# Minibinder mutations against a Rhodobacterales ATPase

The target is an ATPase from Rhodobacterales.

Target sequence: MTRVRVLITGCSAGGKSTLLEELAHRGWATVSEPGRRVIAAERARDGDGYPWDNAERFAVACLEMAERDWQRAGDAVTFFDRGVVDAAFALRRIGRPAPGRAVLARCPYDRVILAPPWRALFEAKRDPERRHGFDEASVEFEDIAAGLAAMGQATDLLPRTTVNARADWVEKRLAAG

Starting binder: NSREFVKKLFKDFWRYAKTNNDLEKIRKKAEEYFDLLKKFSSEGDKFIIIDFQYFIYLILDID

Computed backbone of the complex, before any changes:
């Protein structure tokens, strides 16, 4: 079997989790995002290693988890919900030492897919409390895109469409090689 | 100084979230904190606001 590691990254609330759920339903191997698992582990043990006290410690934990996830992926195609680059960019954003291109040398992804911000999604929700997040998602997306470009990593932009059509699109990209 | 204010908001929000089991109350509180962040942040604090948004979405397990 050909081992293929596909990173799905991009802005928060861009539909990544829903896409990964659909890919898992279709039988693909998926890995949930490190940040969610790091927070869940801290909450379960009533720990205090949270971003608001030590953002660097949190980002390092995410990096270590993402590296382990990359190493532990099996011989099948595996989709990662965020990964080593996301943790590296988080360290850079807070002004702490961050790995550059070396992180991709250690943990290369065969494909990187970017989830873009959806203005229509934020504005069409009819939930005033969710509307103010689009500008933040756009800045987040641009930061991630710029970071990947600086690392020399080619990317594909996830289309703004239904989750089923997104999953079809992803599968076509894998088949095209 | 505004970075310290934002860190305090992070910490206060997490304490609130640890002591409440009602996700809707937690979500409404998070939106209050977003409003405070937008009022008191400057252009240079935009990444802290992004990280706060990301953290809130992780806690609420809704994204």
């Amino acid at each position: 079997m050909t081992r293929v590691r596909v990173l799905i990254t991009g802005c928060s609330a861009g539909g990544k989790s829903t896409l990964l759920e659909e890919l898992a339903h279709r039988g693909w191997a998926t890995v949930s995002e490190p940040g969610r698992r790091v927070i869940a582990a801290e909450r379960a043990r009533d720990g205090d290693g949270y971003p608001w006290d030590n953002a660097e410690r949190f980002a390092v934990a995410c990096l270590e988890m993402a590296e382990r996830d990359w190493q532990r992926a099996g011989d099948a195609v595996t989709f990662f919900d965020r990964g080593v680059v996301d943790a590296a960019f988080a360290l850079r954003r807070i002004g702490r030492p961050a790995p550059g291109r070396a992180v991709l040398a250690r943990c290369p992804y065969d494909r990187v897919i970017l989830a873009p911000p959806w203005r229509a999604l934020f504005e069409a929700k009819r939930d005033p409390e969710r509307r103010h997040g689009f500008d933040e998602a756009s800045v987040e997306f641009e930061d991630i895109a710029a970071g990947l470009a600086a690392m020399g990593q080619a990317t594909d932009l996830l289309p703004r469409t239904t989750v089923n059509a997104r999953a079809d699109w992803v599968e076509k990209r894998l088949a095209a090689g | 100084n505004s970075r310290e204010f934002v860190k305090k908001l992070f910490k206060d929000f997490w304490r609130y979230a640890k002591t409440n089991n009602d996700l809707e109350k937690i979500r409404k509180k998070a939106e209050e904190y977003f409003d405070l962040l937008k009022k008191f942040s400057s252009e240079g604090d935009k990444f802290i606001i992004i990280d706060f948004q990301y953290f809130i979405y992780l806690i609420l397990d809704i994204d």

All structures and binding outcomes here are computed, and none is measured.

Trial 1. Per the model, binding after F to D at position 47 and Y to N at position 54 moves neither up nor down. Neither version has a reliable placement on the target, so contacts cannot be compared. The starting binder remains the working design.

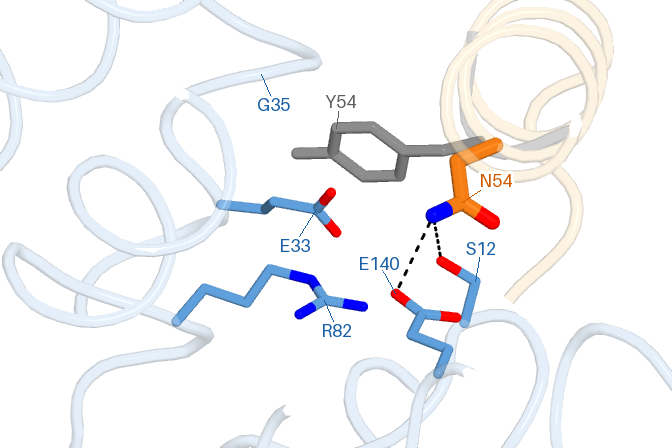
Y to N at position 54 near target E33, R82 and E140, with the old side chain gray, the new one orange and target residues blue. The close-ups each come from a single predicted structure, whose polar contacts are dashed; the text counts only contacts that most of the models share.

Trial 2. The variant with K to F at position 38 and I to V at position 62 should bind about as well as the working design. Its placement is still uncertain, and neither mutation is kept.

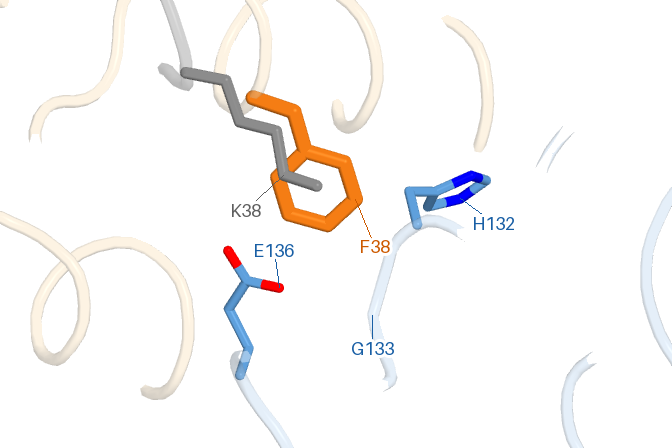
K to F at position 38, with target H132, G133 and E136.

Trial 3. The binder bearing I to L at position 49 and L to I at position 58 is predicted to outperform the working design. It now has a defined placement. In its third helix, I58 lies against target R36 and forms a backbone hydrogen bond with it, while L49 grazes target E136. Both mutations change only side-chain branching, which may improve the helix's fit, though neither is tested alone. Both are carried forward.

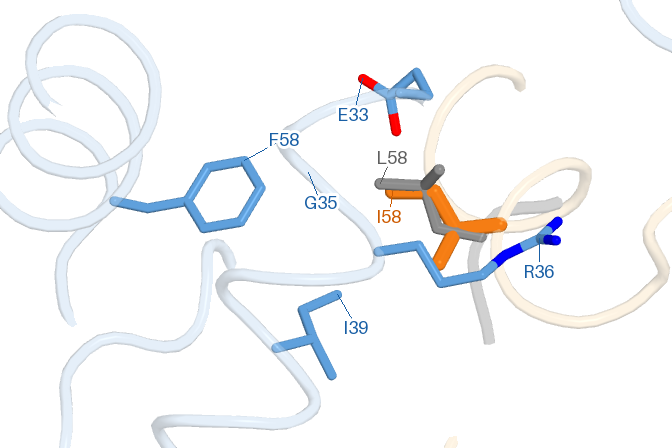
L to I at position 58, with target G35, R36 and I39.

Trial 4. With F to H at position 47 and D to E at position 63 introduced, predicted affinity holds steady. Binder H47 still rests on target R93 and hydrogen bonds to target D143, which the phenylalanine simply lay against. Either ring seems acceptable here. The binder's last residue, 63, makes only glancing contacts in both forms. Neither mutation is kept.

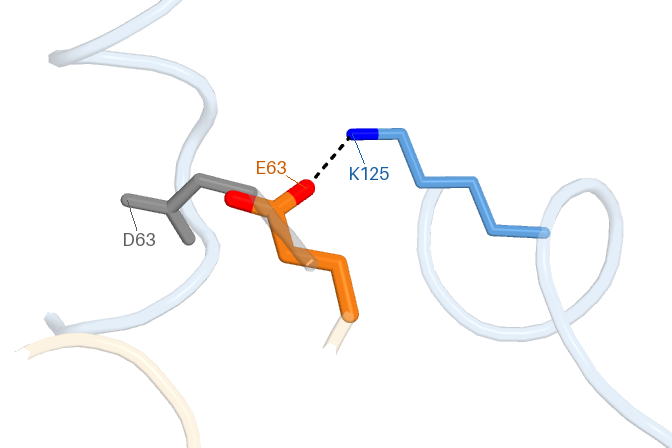
D to E at position 63 near target K125, with the old binder laid onto the new pose.

Trial 5. Modelled binding after K to I at position 7 and L to M at position 49 stays level. Binder I7, in the first helix, sits more closely on target W52 than the lysine did, and M49 skims target E136 as before. Binder F47 and F55 also gain nonpolar contacts, with no clear benefit. The working design stands.

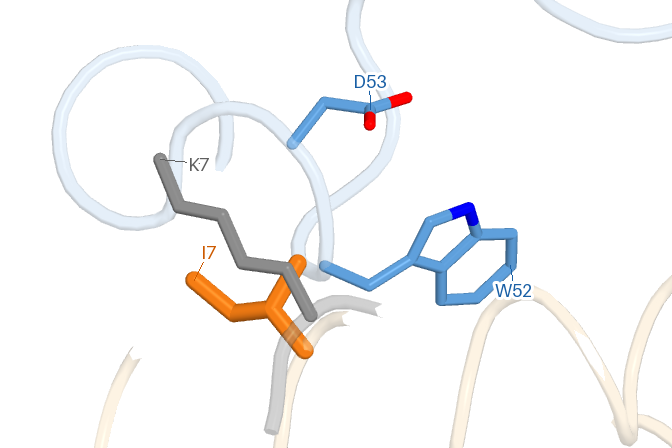
K to I at position 7, with target W52 and D53.

Trial 6. The variant with L to Y at position 49 and D to W at position 51 should bind less tightly than the working design. It loses its reliable placement. The original residues only brushed the target, L49 at E136 and D51 at R93 and I94, so added bulk seems a likelier cause than lost contacts. Both mutations are dropped.

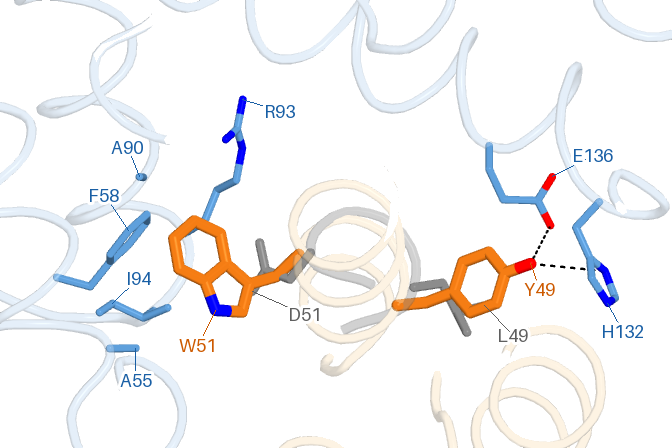
D to W at position 51 and L to Y at position 49, with target R93, I94 and E136.

Trial 7. The binder bearing F to M at position 10 and D to E at position 63 is expected to perform like the working design. Binder M10 covers target W52 as the phenylalanine did, suggesting that a flexible nonpolar chain can replace the ring. Binder E63 finds no lasting partner. Elsewhere, binder I50, F55 and I59 gain contacts while D61 leaves target R36. Neither mutation is kept.

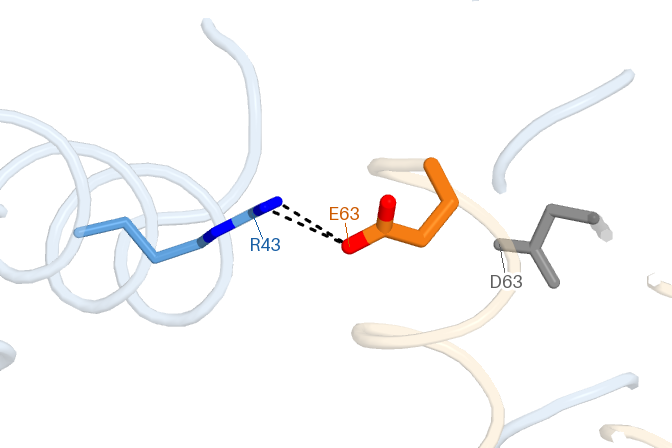
D to E at position 63 near target R43, with the old binder laid onto the new pose.

Trial 8. With E to A at position 4, D to G at position 61 and I to E at position 62 introduced, computed affinity is about unchanged. Binder position 4 stays off the interface, G61 gives up the salt bridge to target R36, and E62 just reaches target S17. A new salt bridge from binder D51 to target R93 may help offset the loss. The working design stays as it is.

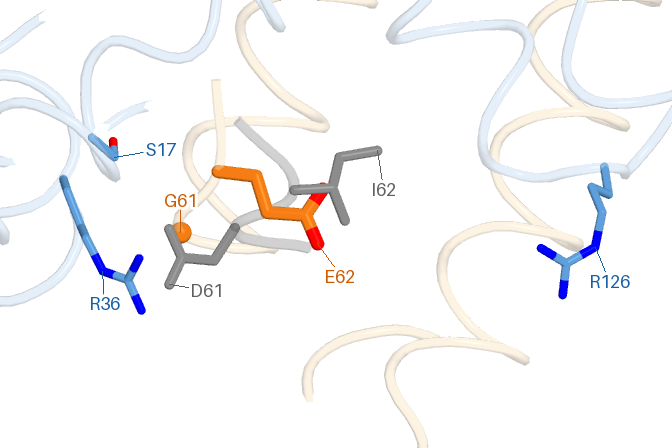
I to E at position 62 and D to G at position 61, with target S17 and R36.

Trial 9. Per the model, binding after F to M at position 10, W to Y at position 14 and I to V at position 50 moves upward. Binder M10 and Y14 both stay on target W52. Y14 trades the tryptophan's contact with target R43 for packing and a hydrogen bond with target Y50. Binder V50 keeps target V139 and E140 and adds E136, perhaps because a smaller side chain lets the helix sit closer. In the second helix, binder R27 and K28 gain salt bridges to target D127 and E129, though binder E24 also nears the like-charged E129. No single mutation can be credited, and all three are carried forward.

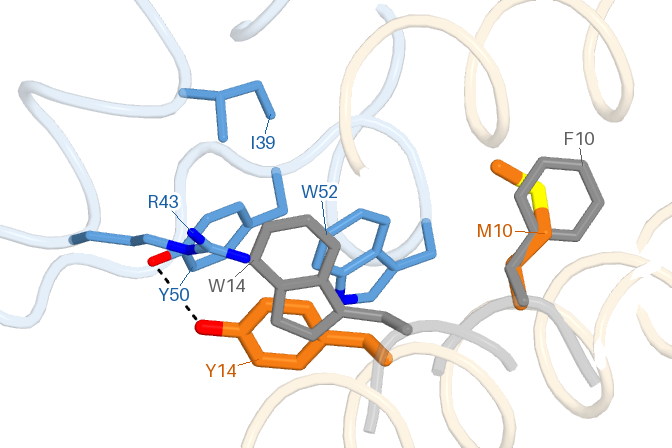
W to Y at position 14 and F to M at position 10, with target R43, Y50 and W52.

Trial 10. The variant with R to Y at position 27, E to D at position 32 and F to D at position 55 should bind far less tightly than the working design. It has no dependable placement. The mutations remove binder R27's salt bridge to target D127 and put a charge where binder F55 lay on target W52, whereas binder E32 only grazed target R131. An aspartate against that aromatic surface is plausibly costly, but it is not tested alone. All three are dropped.

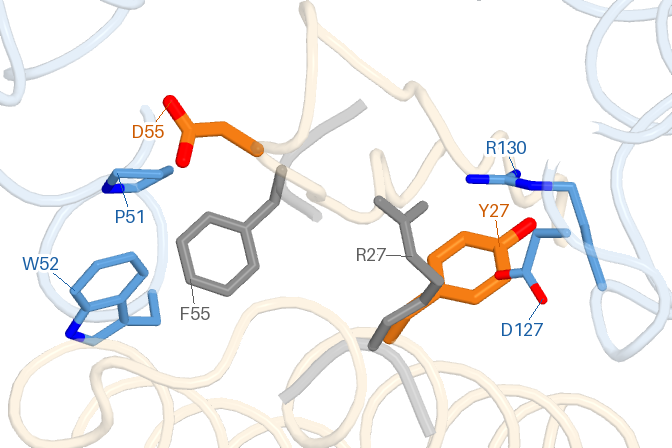
F to D at position 55 and R to Y at position 27, with target W52 and D127 and the variant laid onto the earlier design's pose.

Trial 11. The binder bearing E to D at position 31 and Y to Q at position 54 is predicted to outperform the working design. Binder position 31 moves from target R130 and R131 to a hydrogen bond with H132. Binder Y54 engaged target E33 and R82, while Q54 hydrogen bonds to target R93 and E140. An amide both donates and accepts hydrogen bonds, which likely suits this oppositely charged pair. Binder K38 gains a salt bridge to target E136, as R27 and D35 lose theirs and E24 escapes target E129. Both mutations are carried forward.

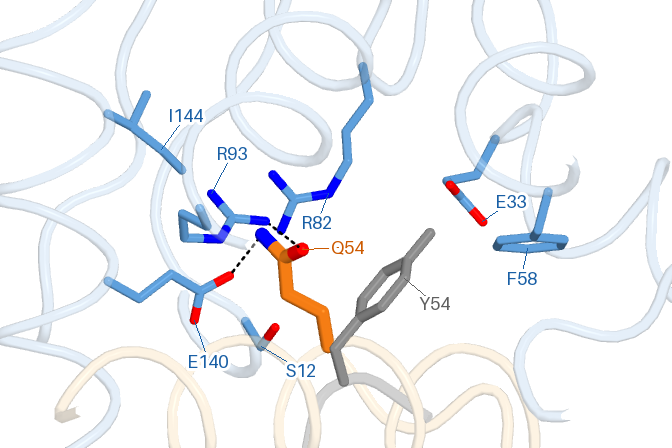
Y to Q at position 54, with target E33, R82, R93 and E140.

Trial 12. With Y to K at position 14 and D to L at position 31 introduced, predicted affinity falls. Binder K14 still contacts target W52, but the binder shifts, so that its F13 and A17 meet W52 and its K7 and K11 leave. Binder L31 cannot keep the hydrogen bond to target H132 and lies against E129 instead. Losing either the ring or the polar contact could be responsible. Neither mutation is kept.

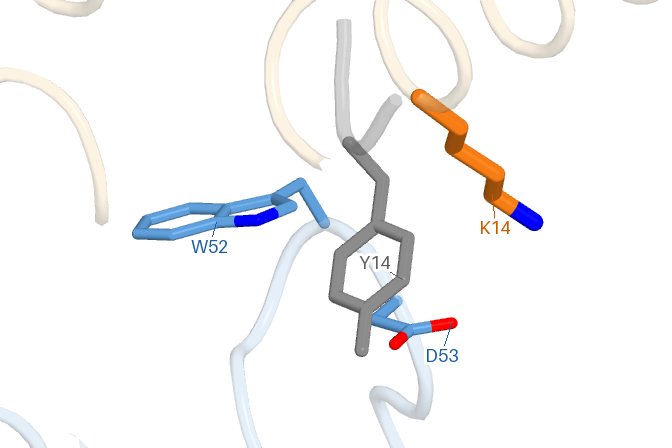
Y to K at position 14 near target W52 and D53, with the old binder laid onto the new pose.

Trial 13. Modelled binding after R to W at position 3 and D to E at position 35 moves downward. Binder R3 hydrogen bonded to the backbone of target R93 and lay against I94, whereas W3 only skims I94. Binder E35 gains a hydrogen bond to target H132, but binder D31 loses its contact there and approaches the like-charged target E129. Binder K38 also loses its salt bridge to target E136. This rearrangement of the second helix may explain the decline, and both mutations are dropped.

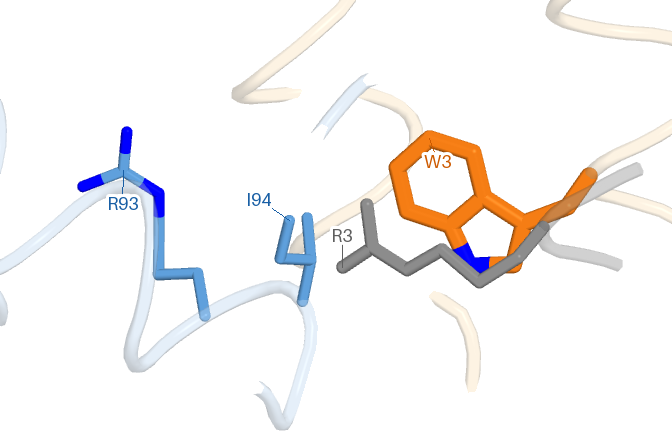
R to W at position 3, with target R93 and I94.

Trial 14. The variant with R to E at position 3 and I to E at position 62 should bind more tightly than the working design. Binder E3 has no lasting target contact, so the arginine's hydrogen bond appears dispensable. Binder E62 brushes target S17, where the isoleucine brushed R36. Binder M10 and Y14 gain contacts with target P51 and I39, respectively. The mutated residues' own contacts do not explain the gain. Both mutations are carried forward.

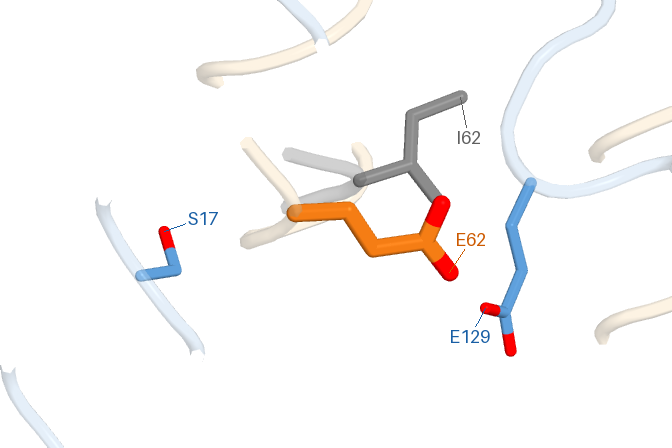
I to E at position 62, with target S17 and E129.

Trial 15. The binder bearing D to L at position 31 and D to V at position 63 is predicted to underperform the working design. By now, binder D63 sits in the target's glycine-rich loop, hydrogen bonding to A13, G14, K16 and S17 and forming salt bridges with K16 and R82, despite the nearby negative charge of target D81. V63 holds none of this, probably because the site favors polar groups. Binder L31 again lies on target E129, as in the variant predicted to be weaker in trial 12, so it may share the blame. Neither is kept.

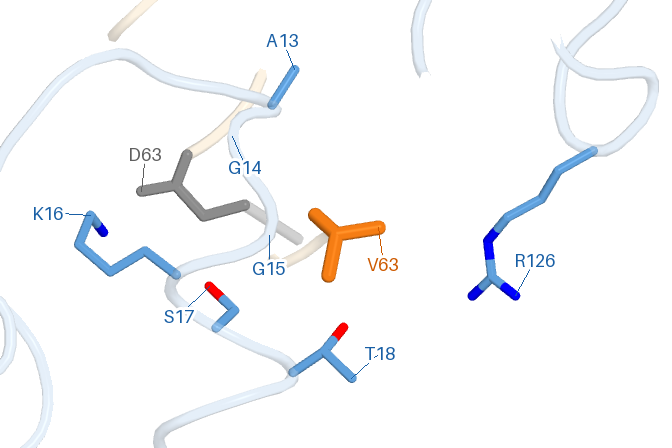
D to V at position 63, with target A13, G14, K16 and S17.

Trial 16. With K to L at position 18, Y to A at position 57 and D to T at position 63 introduced, computed affinity holds steady. Binder L18 keeps contact with target R43 without the lysine's like charge, while A57 loses most of the tyrosine's contact with target S12 and A13. Binder T63 gives up the salt bridges but hydrogen bonds to target S17 and D81. Gains and losses may cancel, and a neutral polar residue seems tolerable at the tail. The working design is unchanged.

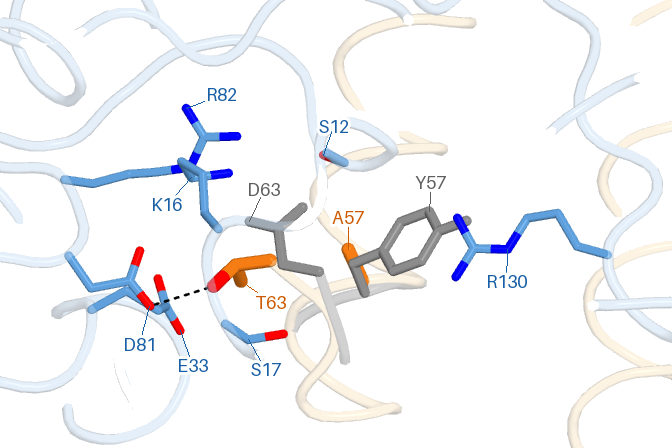
D to T at position 63 and Y to A at position 57, with target S12, K16, S17 and D81.

Trial 17. Per the model, binding after K to D at position 46 and I to Q at position 59 moves sharply downward. The binder can no longer be placed reliably. Binder K46 lay on target V139, amid the acidic E136, E140 and D143, where a short, negative aspartate may be repelled. Binder I59 only grazed target R36 and I39, though a polar replacement might disturb the binder's own packing. Both mutations are dropped.

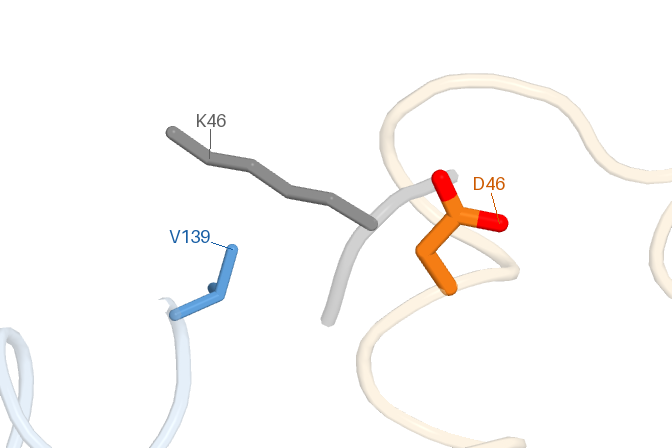
K to D at position 46 near target V139, with the variant laid onto the earlier design's pose.

Trial 18. The variant with R to H at position 27 and D to Y at position 51 should bind less tightly than the working design. Binder H27 gains contact with target R130. Binder Y51 reaches target A55 and the backbone of P51 but forfeits the salt bridge to R93, and binder V50 loses R93 too. Together with trial 6, this suggests that a large ring suits position 51 poorly, although each test includes a second mutation. Neither mutation is kept.

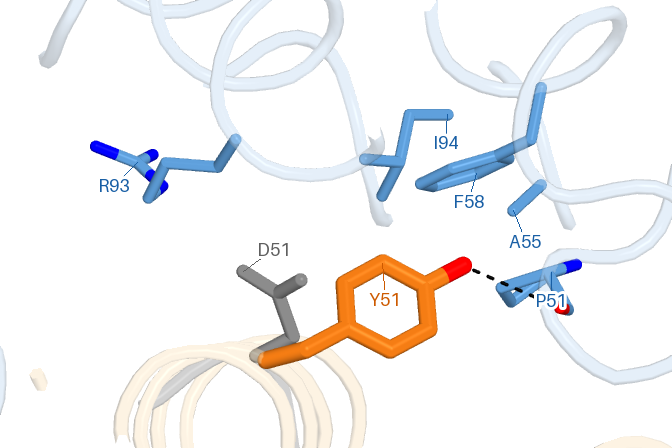
D to Y at position 51, with target P51, A55 and R93.

The best design overall comes from trial 14 and includes the mutations kept in trials 3, 9 and 11. It has a confidently modelled interface and is predicted to bind far better than the starting binder.

Final binder: NSEEFVKKLMKDFYRYAKTNNDLEKIRKKADEYFDLLKKFSSEGDKFILVDFQQFIYIILDED

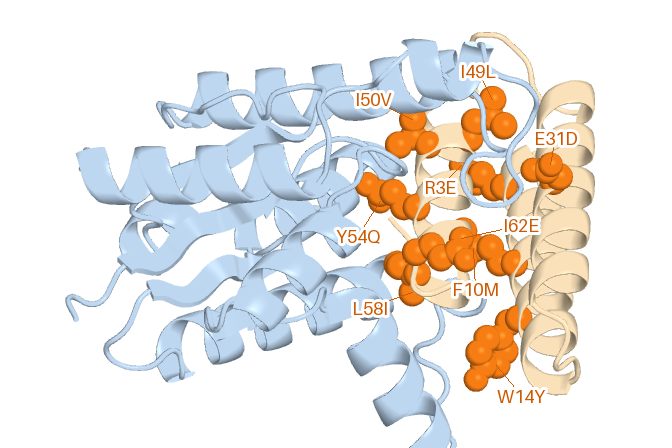
The whole final complex, with the target pale blue, the binder pale orange and side chains that differ from the start as orange spheres.

The predictions favor a binder that surrounds target W52 and its neighbors with nonpolar surface: M or F at position 10, rings at 14 and 55, and the long chains of K7 and K11. The binder's third helix carries much of the rest. It favors K46 and a ring at 47 against target V139, modest aliphatic residues at 49 and 50 beside target E136 and E140, and I58 against target G35 and R36. Its preferred polar residues are D51, paired with target R93, and Q54, linking target R93 and E140.

Around this center, the predictions favor binder F34 and K38 at target E136, a polar residue at 31 near target H132, and D or T at 63 in the target's glycine-rich loop. They disfavor aspartate at binder positions 46 and 55, large rings at 51, lysine at 14, and nonpolar residues at 31 and 63. Every trial combines mutations, so each single-position preference is an inference.